Arg82 is the residue to watch on this target. It sits on a helix, and both chains of the starting antibody reach it: heavy Asp50 and light Asp100 each form a salt bridge with it, while heavy Phe52, heavy Val59 and light Pro99 pack against it. Around it lie more positive residues (Arg20, Arg78, Lys86, Arg87), a greasy patch (Phe50, Val53, Leu77, Phe81) and an acidic pair (Glu15, Asp16).

The target is a phage integrase N-terminal SAM-like domain-containing protein from Bradyrhizobium. Structures and outcomes alike are computed, not measured, so read every effect on binding as a prediction.

Binder residues are marked heavy or light; unmarked residues belong to the target. Numbers run sequentially along each chain. Each variant is built on the working design, the best so far. Try to guess each answer before reading it.

Target: MTDEAMSPLRRCMIEDMTIRKFAPKTQHDYVQRVKSFAAFLGRSPDTASFEDVRRYQLHLAASGVGVPTINQTVSTLRFFFRVTLKRHEIVEHNR

Starting design, heavy and light chains: VH: EVQLQQFGAELVKPGASVKISCKASGYTFTAYNIDWVKQSHGKSLEWIGDIFLLLDDIVYNQKFKGKATLTVDKSSSTAYMELRSLTSEDTAIYYCARSGRSAMDHWGQGTSVTVSS VL: DIVMTQSPSSLSVSAGEKVTMSCKSSQSLLKSSYNGNLLAWYQQKPGQPPKLLISGASTRASGVPDRFTGSGSGTDFTLTISSVQAEDLAVYYCQNDDPDSSTFGAGTKLELK

The two are predicted to dock like this:
């Protein structure tokens, strides 16, 4: 797979993880989990709204995945939104 | 019309605790972080920590772990900070601020906490 | 922690003069081309909370006059006021805007002669 599909965000996220000395496997897993979230959205994950994130959490719970997988996904999304995106403004509903 | 409402002053005794509030209005509360910042008289600003409301995540400056506890009531759009085991070193103005990609773009007026016997 | 060093600690200038102040970080604040530099500038007037002037090293916040200019990248940043006015008397703080470990400089105090 080439880097072009999520290239700017993927590169930024990898840089953030490298600076923080994440192990290579952890970096790979984090990238894969953000890709799964983007696939769920059907668009770039930096465009996610508050409702989109809630919908994904419900989707994971409904999928029957275990608590460890849900926790790992939450940790990855926390890193993505807090560190890589530094979420400033999420799209407001009905505005 | 983004507003972060804090109330003015708390006079407390050493060893006690205080809980101060920050009521947000004029924006979608859960779409931003709420940060807390300490400013002692005549000194610089110190970041205490923040609440990332999207995922209910809280991050503390290591210096303030054990001193400060950050909580939130989403139904009232209100953030709280509790400071415990107060000493004279805790005397300061405490600000809440909204933050995101554009840094801390709106600040409360601050709550002055004075610790004296 | 990333140490933010501001200089000078104070400036005394006449109205209408150009002012430049420095902020240096102990590590690069340039995260990527997507996020840019995680550097902010704040103005604090006596008895008031800080007010955001600049985010992303160079982006003026809403309502901030264009006489305020942020520049620099990586570890070296500058705030410039092209023609100081009386209402610009304040302490100016730079901030490492890292979401997990934010730090502020000690400030530069701007006074009129």
């Amino acid at each position: 797979m080439t880097d072009e599909a999520m290239s700017p965000l993927r590169r930024c996220m990898i840089e953030d993880m490298t600076i923080r000395k994440f192990a290579p496997k952890t970096q790979h897993d984090y990238v894969q989990r953000v890709k799964s979230f983007a696939a769920f959205l059907g668009r770039s994950p930096d465009t996610a709204s508050f409702e989109d994130v809630r919908r994904y959490q419900l989707h994971l719970a409904a999928s029957g995945v275990g608590v460890p997988t849900i926790n790992q996904t939450v940790s990855t999304l926390r890193f993505f939104f807090r560190v890589t995106l530094k979420r400033h403004e999420i799209v407001e509903h009905n505005r | 019309e983004v507003q972060l409402q804090q109330f003015g002053a708390e006079l407390v005794k050493p060893g006690a605790s205080v809980k101060i509030s920050c009521k947000a209005s004029g924006y979608t509360f859960t779409a931003y972080n709420i940060d807390w910042v300490k400013q002692s008289h005549g000194k610089s600003l110190e970041w205490i920590g923040d609440i990332f409301l999207l995922l209910d995540d809280i991050v503390y400056n290591q210096k303030f772990k054990g001193k400060a506890t950050l909580t939130v009531d989403k139904s009232s759009s209100t953030a709280y900070m509790e400071l415990r085991s107060l000493t004279s070193e805790d005397t300061a103005i405490y600000y809440c601020a909204r933050s995101g990609r554009s840094a801390m773009d709106h600040w409360g007026q601050g709550t002055s906490v004075t610790v004296s016997s | 922690d990333i140490v933010m060093t501001q200089s000078p600690s104070s400036l005394s200038v006449s109205a209408g003069e150009k002012v430049t102040m420095s902020c240096k970080s102990s590590q690069s604040l340039l995260k990527s081309s997507y996020n840019g530099n995680l550097l902010a500038w704040y103005q604090q007037k006596p008895g008031q909370p800080p007010k955001l002037l600049i985010s992303g090293a160079s982006t003026r916040a809403s309502g901030v006059p264009d006489r305020f200019t942020g520049s620099g990248s990586g570890t070296d940043f500058t705030l410039t006021i092209s023609s100081v006015q009386a209402e610009d008397l304040a302490v100016y703080y730079c901030q490492n805007d890292d979401p997990d470990s934010s730090t502020f400089g000690a400030g530069t105090k701007l006074e009129l002669k």

## Variant 1: heavy 50

Heavy Asp50, in the second heavy loop (CDR-H2), forms a salt bridge with Arg82. What does the substitution heavy aspartate 50 to arginine do?

Prediction: it is computed to be unfavorable, and the working design stays as it was. The model gives no reliable placement for the new side chain, so its contacts can't be read. A likely reason is charge: arginine brings a second positive group towards Arg82.

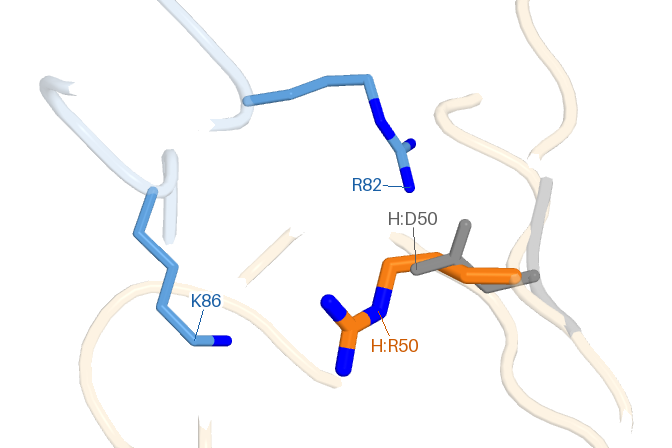
Heavy aspartate 50 to arginine, laid onto the earlier design's pose, with Arg82 and Lys86; the old side chain is gray, the new one orange and the target's residues blue. Here and below, any dashes link polar atoms that lie close in one sampled model; the description keeps to bonds found in a majority of the models.

## Variant 2: heavy 105, light 98 and light 99

Three substitutions come together: heavy aspartate 105 to glycine (CDR-H3), light aspartate 98 to asparagine and light proline 99 to arginine (both CDR-L3). Heavy Asp105 has no steady contact. Light Asp98 forms a salt bridge with Arg20, and light Pro99 packs on Arg82, Val83 and Lys86, with a backbone hydrogen bond to Arg82. How does the trio fare?

Prediction: the set is predicted to weaken binding and is not kept. No dependable pose emerges. The light-chain changes remove a negative charge and add a positive one in a basic neighborhood, which may contribute, but the three can't be separated.

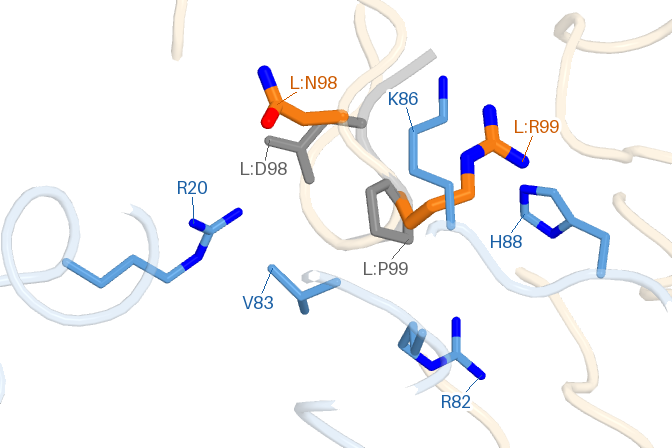
Light aspartate 98 to asparagine and light proline 99 to arginine, with Arg20, Arg82, Val83, Lys86 and His88.

## Variant 3: heavy 52, heavy 55 and light 100

Now heavy phenylalanine 52 to arginine, heavy leucine 55 to isoleucine and light aspartate 100 to phenylalanine are combined. Heavy Phe52 packs on Phe81 and Arg82, heavy Leu55 on Leu77 and Arg78, and light Asp100 forms a salt bridge with Arg82. Does the combination help?

Prediction: it is disfavored by the calculation, and the working design is unchanged. The new contacts can't be trusted. Arginine at heavy 52 puts positive charge near Arg82, a plausible problem, though nothing here isolates it.

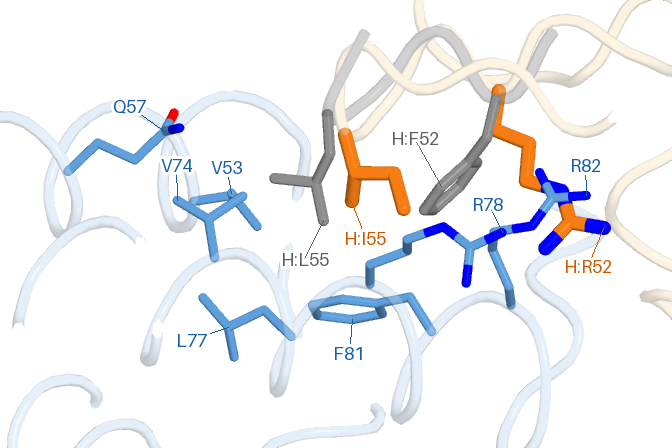
Heavy phenylalanine 52 to arginine and heavy leucine 55 to isoleucine, laid onto the earlier design's pose, with Val53, Gln57, Val74, Leu77, Arg78, Phe81 and Arg82.

## Variant 4: light 100

What if light aspartate 100 to phenylalanine, in CDR-L3, is made alone, giving up the salt bridge with Arg82?

Prediction: a large gain in predicted binding, and the substitution is carried forward. Light Phe100 packs on Arg78, Arg82 and Val83. The pose also shifts: heavy Asp57 gains a backbone hydrogen bond to Arg82 and light Lys31 now packs on Asp16, while heavy Val59 leaves Arg82. The broad aromatic ring probably covers more of this surface than aspartate could. Set beside variant 3, the result points to one or both heavy-chain changes there as the trouble.

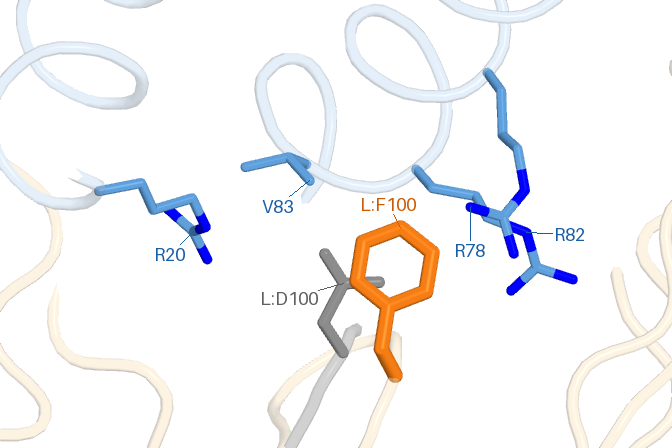
Light aspartate 100 to phenylalanine, with Arg20, Arg78, Arg82 and Val83.

## Variant 5: heavy 52, heavy 54 and light 31

The next set is heavy phenylalanine 52 to serine, heavy leucine 54 to isoleucine and light lysine 31 to arginine. Heavy Phe52 packs on Phe81 and Arg82; heavy Leu54 on Ser49, Phe50, Val53 and Phe81. Light Lys31, in CDR-L1, forms a salt bridge with Asp16 and hydrogen-bonds to the backbone of Thr84. What follows?

Prediction: together they are predicted to be strongly deleterious, and none is kept. Heavy Ser52 only grazes Arg82, and heavy Ile54 keeps Phe81 alone. Light Arg31 packs on Glu15 and Ile19 but loses Asp16 and lies near the like charge of Arg87. Serine's small side chain probably leaves greasy surface uncovered, though the blame can't be divided.

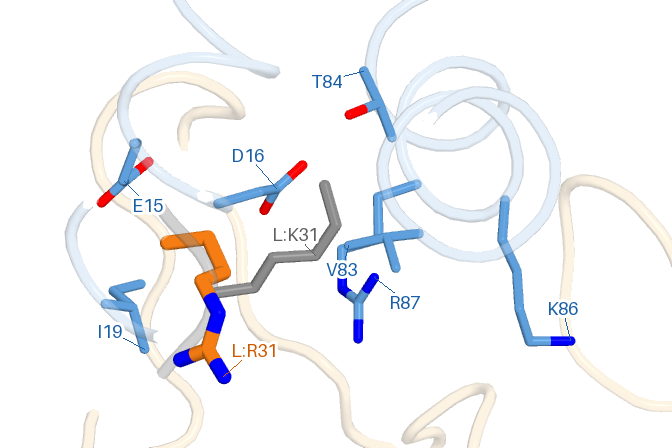
Light lysine 31 to arginine, with Glu15, Asp16, Ile19, Val83, Thr84, Lys86 and Arg87.

## Variant 6: heavy 52, heavy 56 and light 31

Could heavy phenylalanine 52 to glutamine, heavy aspartate 56 to methionine and light lysine 31 to asparagine do better? The old contacts at heavy 52 and light 31 are those just described; heavy Asp56 makes only slight contact with Phe50.

Prediction: the trio is computed to be unfavorable and is dropped. Heavy Gln52 still packs on Arg82 but loses Phe81, and heavy Met56 gains nothing. Light Asn31 hydrogen-bonds to Asp16 without a salt bridge, and packs on Ile19 and Arg87. Polar glutamine is likely a poorer partner for Phe81, but the effects are mixed.

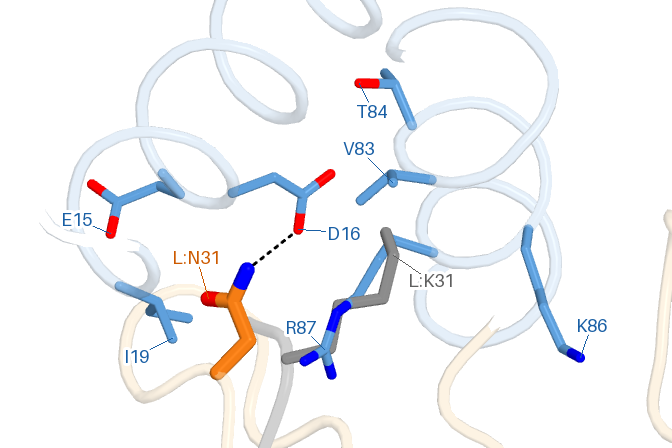
Light lysine 31 to asparagine, with Glu15, Asp16, Ile19, Val83, Thr84, Lys86 and Arg87.

## Variant 7: heavy 52, light 32 and light 39

Here heavy phenylalanine 52 to isoleucine joins light serine 32 to tyrosine and light leucine 39 to isoleucine, both in CDR-L1. Heavy Phe52 packs on Phe81 and Arg82, while light Ser32 and light Leu39 have only faint contact with Glu15 and Arg87, respectively. Is this set tolerated?

Prediction: a large predicted loss, so the working design stands. With no trustworthy pose, the contacts don't explain the result or show which change matters.

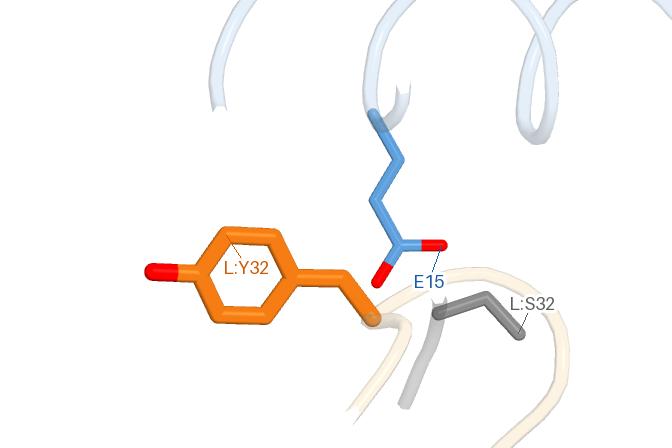
Light serine 32 to tyrosine, with Glu15.

## Variant 8: heavy 50, heavy 53 and light 32

What happens with heavy aspartate 50 to tyrosine, heavy leucine 53 to glycine and light serine 32 to proline? Heavy Asp50 holds its salt bridge with Arg82; heavy Leu53 and light Ser32 lie at the margin, beside Phe50 and Glu15.

Prediction: the calculation strongly disfavors the set, which is discarded. Again the model settles on no clear pose. Tyrosine lacks the negative charge that pairs with Arg82, a plausible part of the loss and in keeping with variant 1.

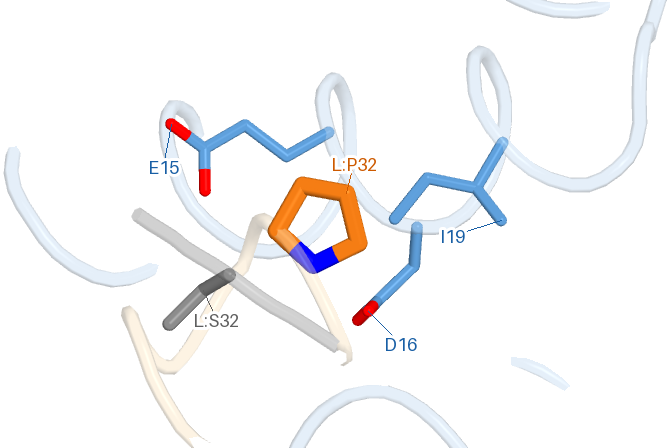
Light serine 32 to proline, laid onto the earlier design's pose, with Glu15, Asp16 and Ile19.

## Variant 9: heavy 30, light 31 and light 98

Heavy threonine 30 to phenylalanine (CDR-H1), light lysine 31 to asparagine and light aspartate 98 to glutamine arrive together. Heavy Thr30 packs on Phe50, light Lys31 pairs with Asp16, and light Asp98 pairs with Arg20. Which way does this go?

Prediction: these substitutions are predicted to weaken binding by a wide margin, and none is retained. Heavy Phe30 still packs on Phe50. Light Asn31 keeps only a hydrogen bond to Asp16 and packs on Arg87; light Gln98 hardly meets Arg20. Neutral side chains can't form the lost salt bridges, which may contribute, but heavy Arg101 also loses contacts with Leu85 and Arg87.

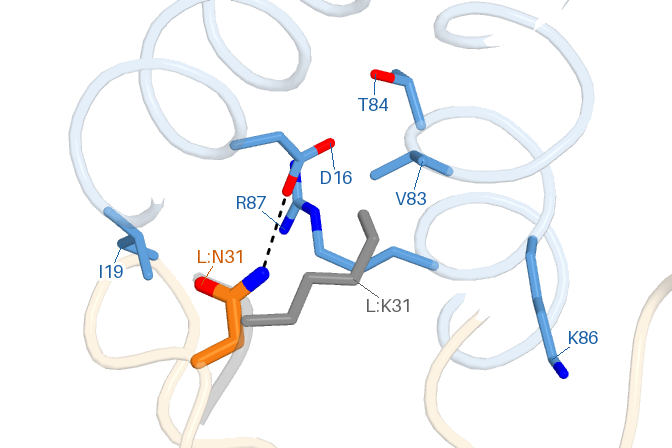
Light lysine 31 to asparagine, with Asp16, Ile19, Val83, Thr84, Lys86 and Arg87.

## Variant 10: light 97

Light Asp97, in CDR-L3, forms salt bridges with Lys86 and Arg87. What does light aspartate 97 to isoleucine, made alone, do?

Prediction: it is computed to be highly unfavorable and is not adopted. Light Ile97 has only a marginal contact with Ile90. The pose shifts, and heavy Thr30 loses Phe50 while heavy Val59 regains Arg82. The simplest inference is that a greasy side chain can't replace a negative charge facing two positive ones.

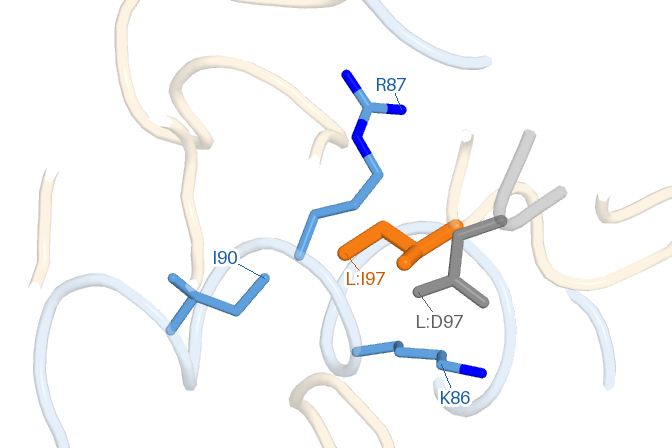
Light aspartate 97 to isoleucine, with Lys86, Arg87 and Ile90.

## Variant 11: heavy 30, heavy 57 and light 97

Do heavy threonine 30 to phenylalanine, heavy aspartate 57 to isoleucine and light aspartate 97 to tryptophan work as a group? Heavy Thr30 packs on Phe50, heavy Asp57 forms salt bridges with Arg78 and Arg82, and light Asp97 does so with Lys86 and Arg87.

Prediction: the group is predicted to be severely deleterious, leaving the working design in place. No firm contacts can be read. Two acids that face basic residues are gone, which probably hurts; variant 10 supports this for light 97, but heavy 57 remains untested alone.

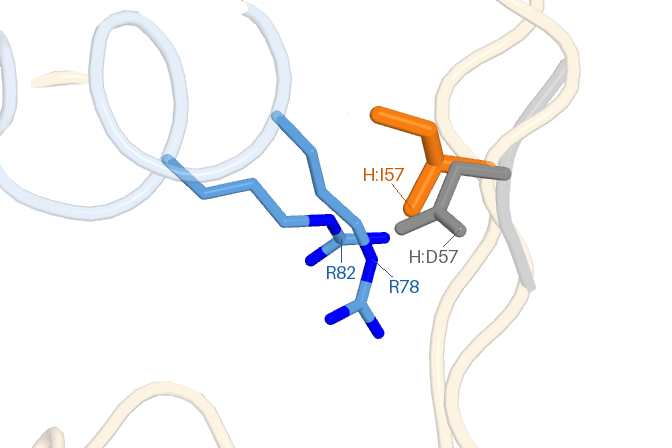
Heavy aspartate 57 to isoleucine, laid onto the earlier design's pose, with Arg78 and Arg82.

## Variant 12: heavy 52, heavy 100 and light 35

Consider heavy phenylalanine 52 to tyrosine, heavy glycine 100 to asparagine (CDR-H3) and light asparagine 35 to arginine (CDR-L1). Heavy Phe52 packs on Phe81 and Arg82, heavy Gly100 makes a backbone hydrogen bond to Lys86, and light Asn35 has no steady contact. What is the net effect?

Prediction: the trio is predicted to strengthen binding, and all three are carried forward. Heavy Tyr52 keeps both partners, while heavy Asn100 is left with slight contact to Lys86. Light Arg35 forms salt bridges with Glu15 and Asp16, packs on Cys12 and Ile90, and hydrogen-bonds to the backbone of Cys12 and Thr84. Its positive charge suits the acidic pair, a likely but unisolated source of the gain. Light Asp98 loses its salt bridge with Arg20.

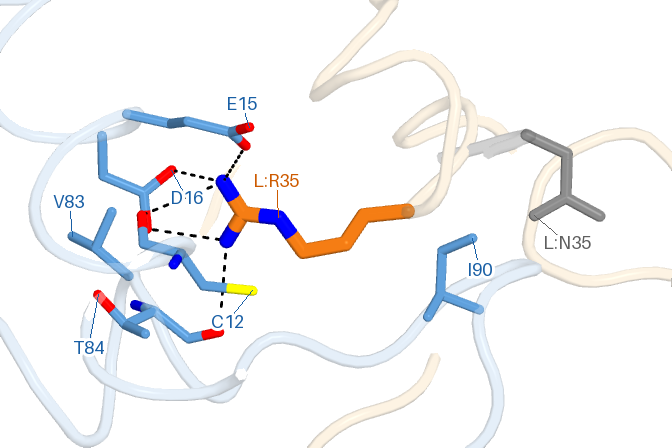
Light asparagine 35 to arginine, with the old binder laid onto the new pose, and Cys12, Glu15, Asp16, Val83, Thr84 and Ile90.

## Variant 13: heavy 52, heavy 54 and light 31

How do heavy tyrosine 52 to leucine, heavy leucine 54 to isoleucine and light lysine 31 to leucine fare? Heavy Tyr52 packs on Phe81 and Arg82; heavy Leu54 on Ser49, Phe50, Val53 and Phe81. Light Lys31 now hydrogen-bonds to the backbone of Val83 and Lys86.

Prediction: the combination is favored by the calculation, and all three become part of the working design. Heavy Leu52 packs on Arg82 only, heavy Ile54 keeps all but Phe50, and light Leu31 hardly touches Ile19 and Lys86. Light Arg35 loses Glu15 but gains hydrogen bonds to the backbone of Val83 and Lys86. These mixed contacts don't clearly explain the gain.

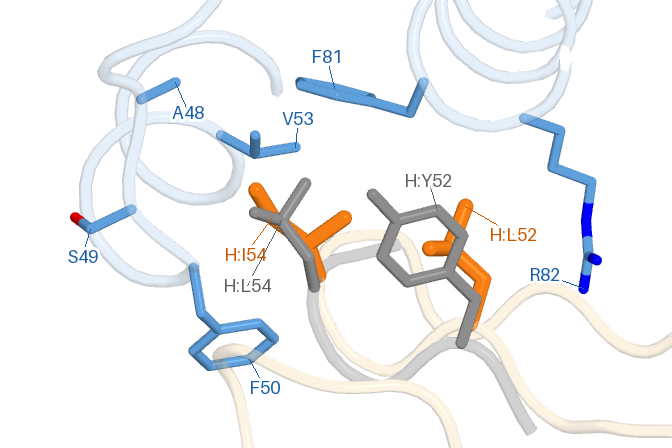
Heavy tyrosine 52 to leucine and heavy leucine 54 to isoleucine, with Ala48, Ser49, Phe50, Val53, Phe81 and Arg82.

## Variant 14: heavy 31

Heavy Ala31, in CDR-H1, has no steady contact with the target. Does heavy alanine 31 to serine matter?

Prediction: it is predicted to be neutral, and the working design is kept. Heavy Ser31 makes no steady contact either. Light Thr59 gains a hydrogen bond to Arg87, with no visible benefit. A small change away from the target probably has little to act on.

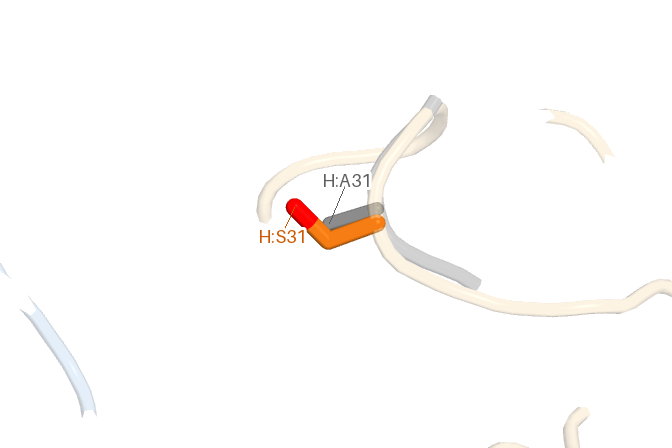
Heavy alanine 31 to serine, with no target residue close enough to be drawn.

## Variant 15: heavy 103

Heavy Ala103, in CDR-H3, also lacks a steady contact. What does heavy alanine 103 to serine change?

Prediction: practically nothing; the effect is computed to be neutral, and the substitution is not taken up. Heavy Ser103 finds no steady partner, which fits the flat result.

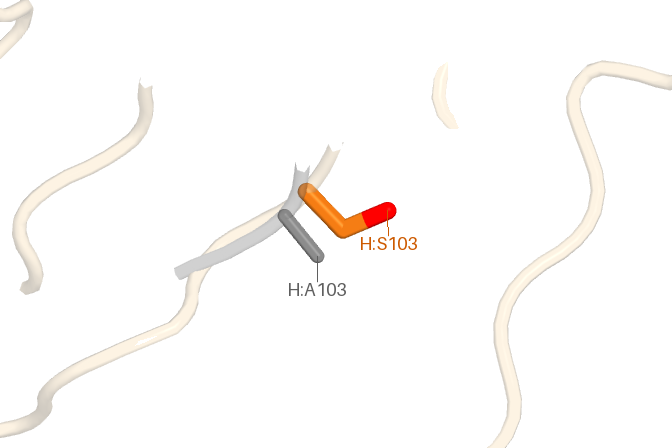
Heavy alanine 103 to serine, with no target residue close enough to be drawn.

## Variant 16: light 100

Light Phe100 packs on Arg78, Arg82 and Val83. Does light phenylalanine 100 to tyrosine alter the balance?

Prediction: no real difference is predicted, and phenylalanine stays. Light Tyr100 packs on the same three residues, and heavy Leu52 picks up Phe81. Both side chains are aromatic, which likely explains their similar standing.

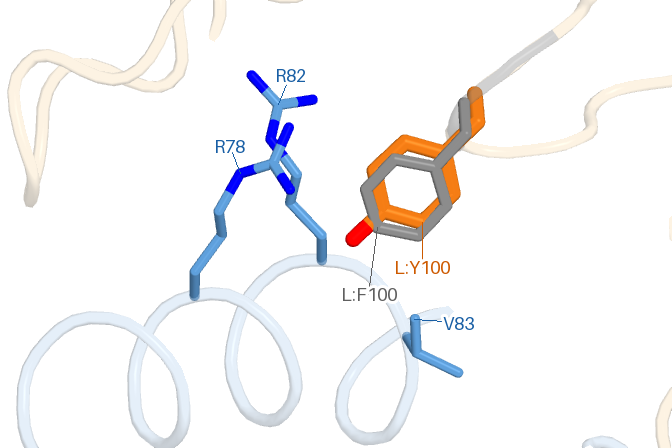
Light phenylalanine 100 to tyrosine, with Arg78, Arg82 and Val83.

## Variant 17: light 32

Light Ser32 only brushes Glu15. What does light serine 32 to glutamate do by itself?

Prediction: a predicted loss, so serine remains. Light Glu32 still has just slight contact with Glu15, and two negative charges close together are a likely cost. Light Ser33 gains hydrogen bonds to Glu15, but heavy Arg101, light Arg35 and light Asp97 each lose a hydrogen bond to Arg87 or Lys86.

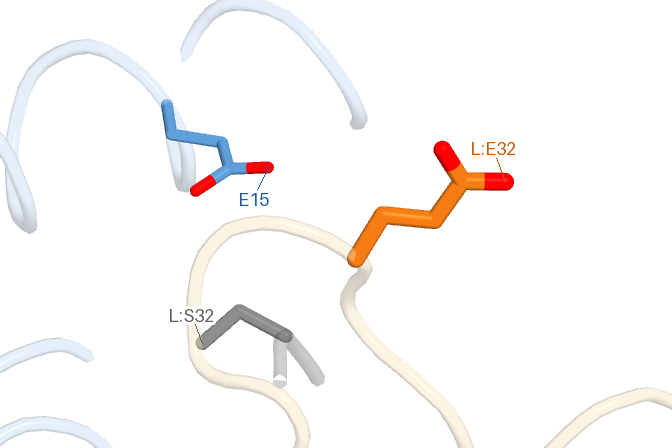
Light serine 32 to glutamate, with Glu15.

## The best design

The overall best is the design from variant 13, with a large predicted gain over the start. It carries leucine at heavy 52, isoleucine at heavy 54, asparagine at heavy 100, leucine at light 31, arginine at light 35 and phenylalanine at light 100.

Best design, heavy and light chains: VH: EVQLQQFGAELVKPGASVKISCKASGYTFTAYNIDWVKQSHGKSLEWIGDILLILDDIVYNQKFKGKATLTVDKSSSTAYMELRSLTSEDTAIYYCARSNRSAMDHWGQGTSVTVSS VL: DIVMTQSPSSLSVSAGEKVTMSCKSSQSLLLSSYRGNLLAWYQQKPGQPPKLLISGASTRASGVPDRFTGSGSGTDFTLTISSVQAEDLAVYYCQNDDPFSSTFGAGTKLELK

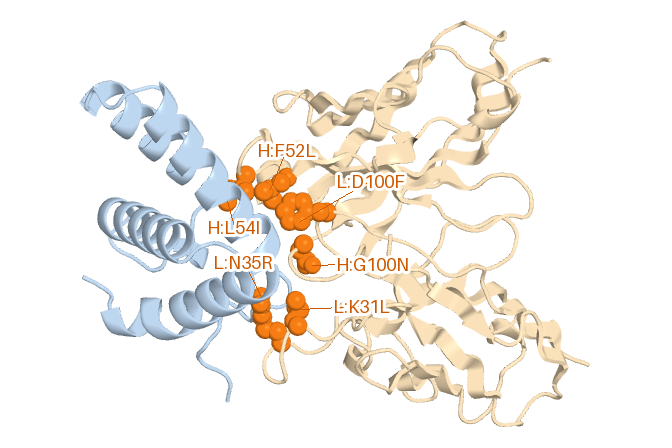
The whole final complex, target pale blue and binder pale orange, with the side chains that differ from the start as orange spheres.

## What this target wants from a binder

The predictions favor acids facing the basic helix. Light Asp97, which pairs with Lys86, has the clearest support, since replacing it alone is costly. Heavy Asp50 should stay negative opposite Arg82: arginine alone is unfavorable there, and tyrosine fails in company. Heavy Asp57 pairs with Arg78 and Arg82 and looks worth keeping, though it is only tested within a group.

Not every acid is needed. At light 100 an aromatic side chain over Arg78, Arg82 and Val83 is predicted to be far better than aspartate, with phenylalanine and tyrosine about equal. The light Asp98 pairing with Arg20 is lost in a design that improves.

Heavy 52, 54 and 55 cover the greasy patch and its arginine edge. At heavy 52, tyrosine and leucine appear in improving sets, while arginine, serine, glutamine and isoleucine appear in losing ones; large and greasy or aromatic is a cautious reading. Heavy 54 accepts isoleucine in one set and not in another, so its partners matter.

Light 35 is a promising place for a positive side chain that reaches Asp16, though arginine is never tested there alone. Light 31 is unsettled: leucine belongs to a gain made after light Arg35 is in place, whereas arginine and asparagine belong to earlier losses.

What to avoid is positive charge facing Arg82, loss of the acid at light 97, and a negative side chain at light 32 beside Glu15. Small changes at heavy 31 and heavy 103, away from the target, are predicted to make little difference.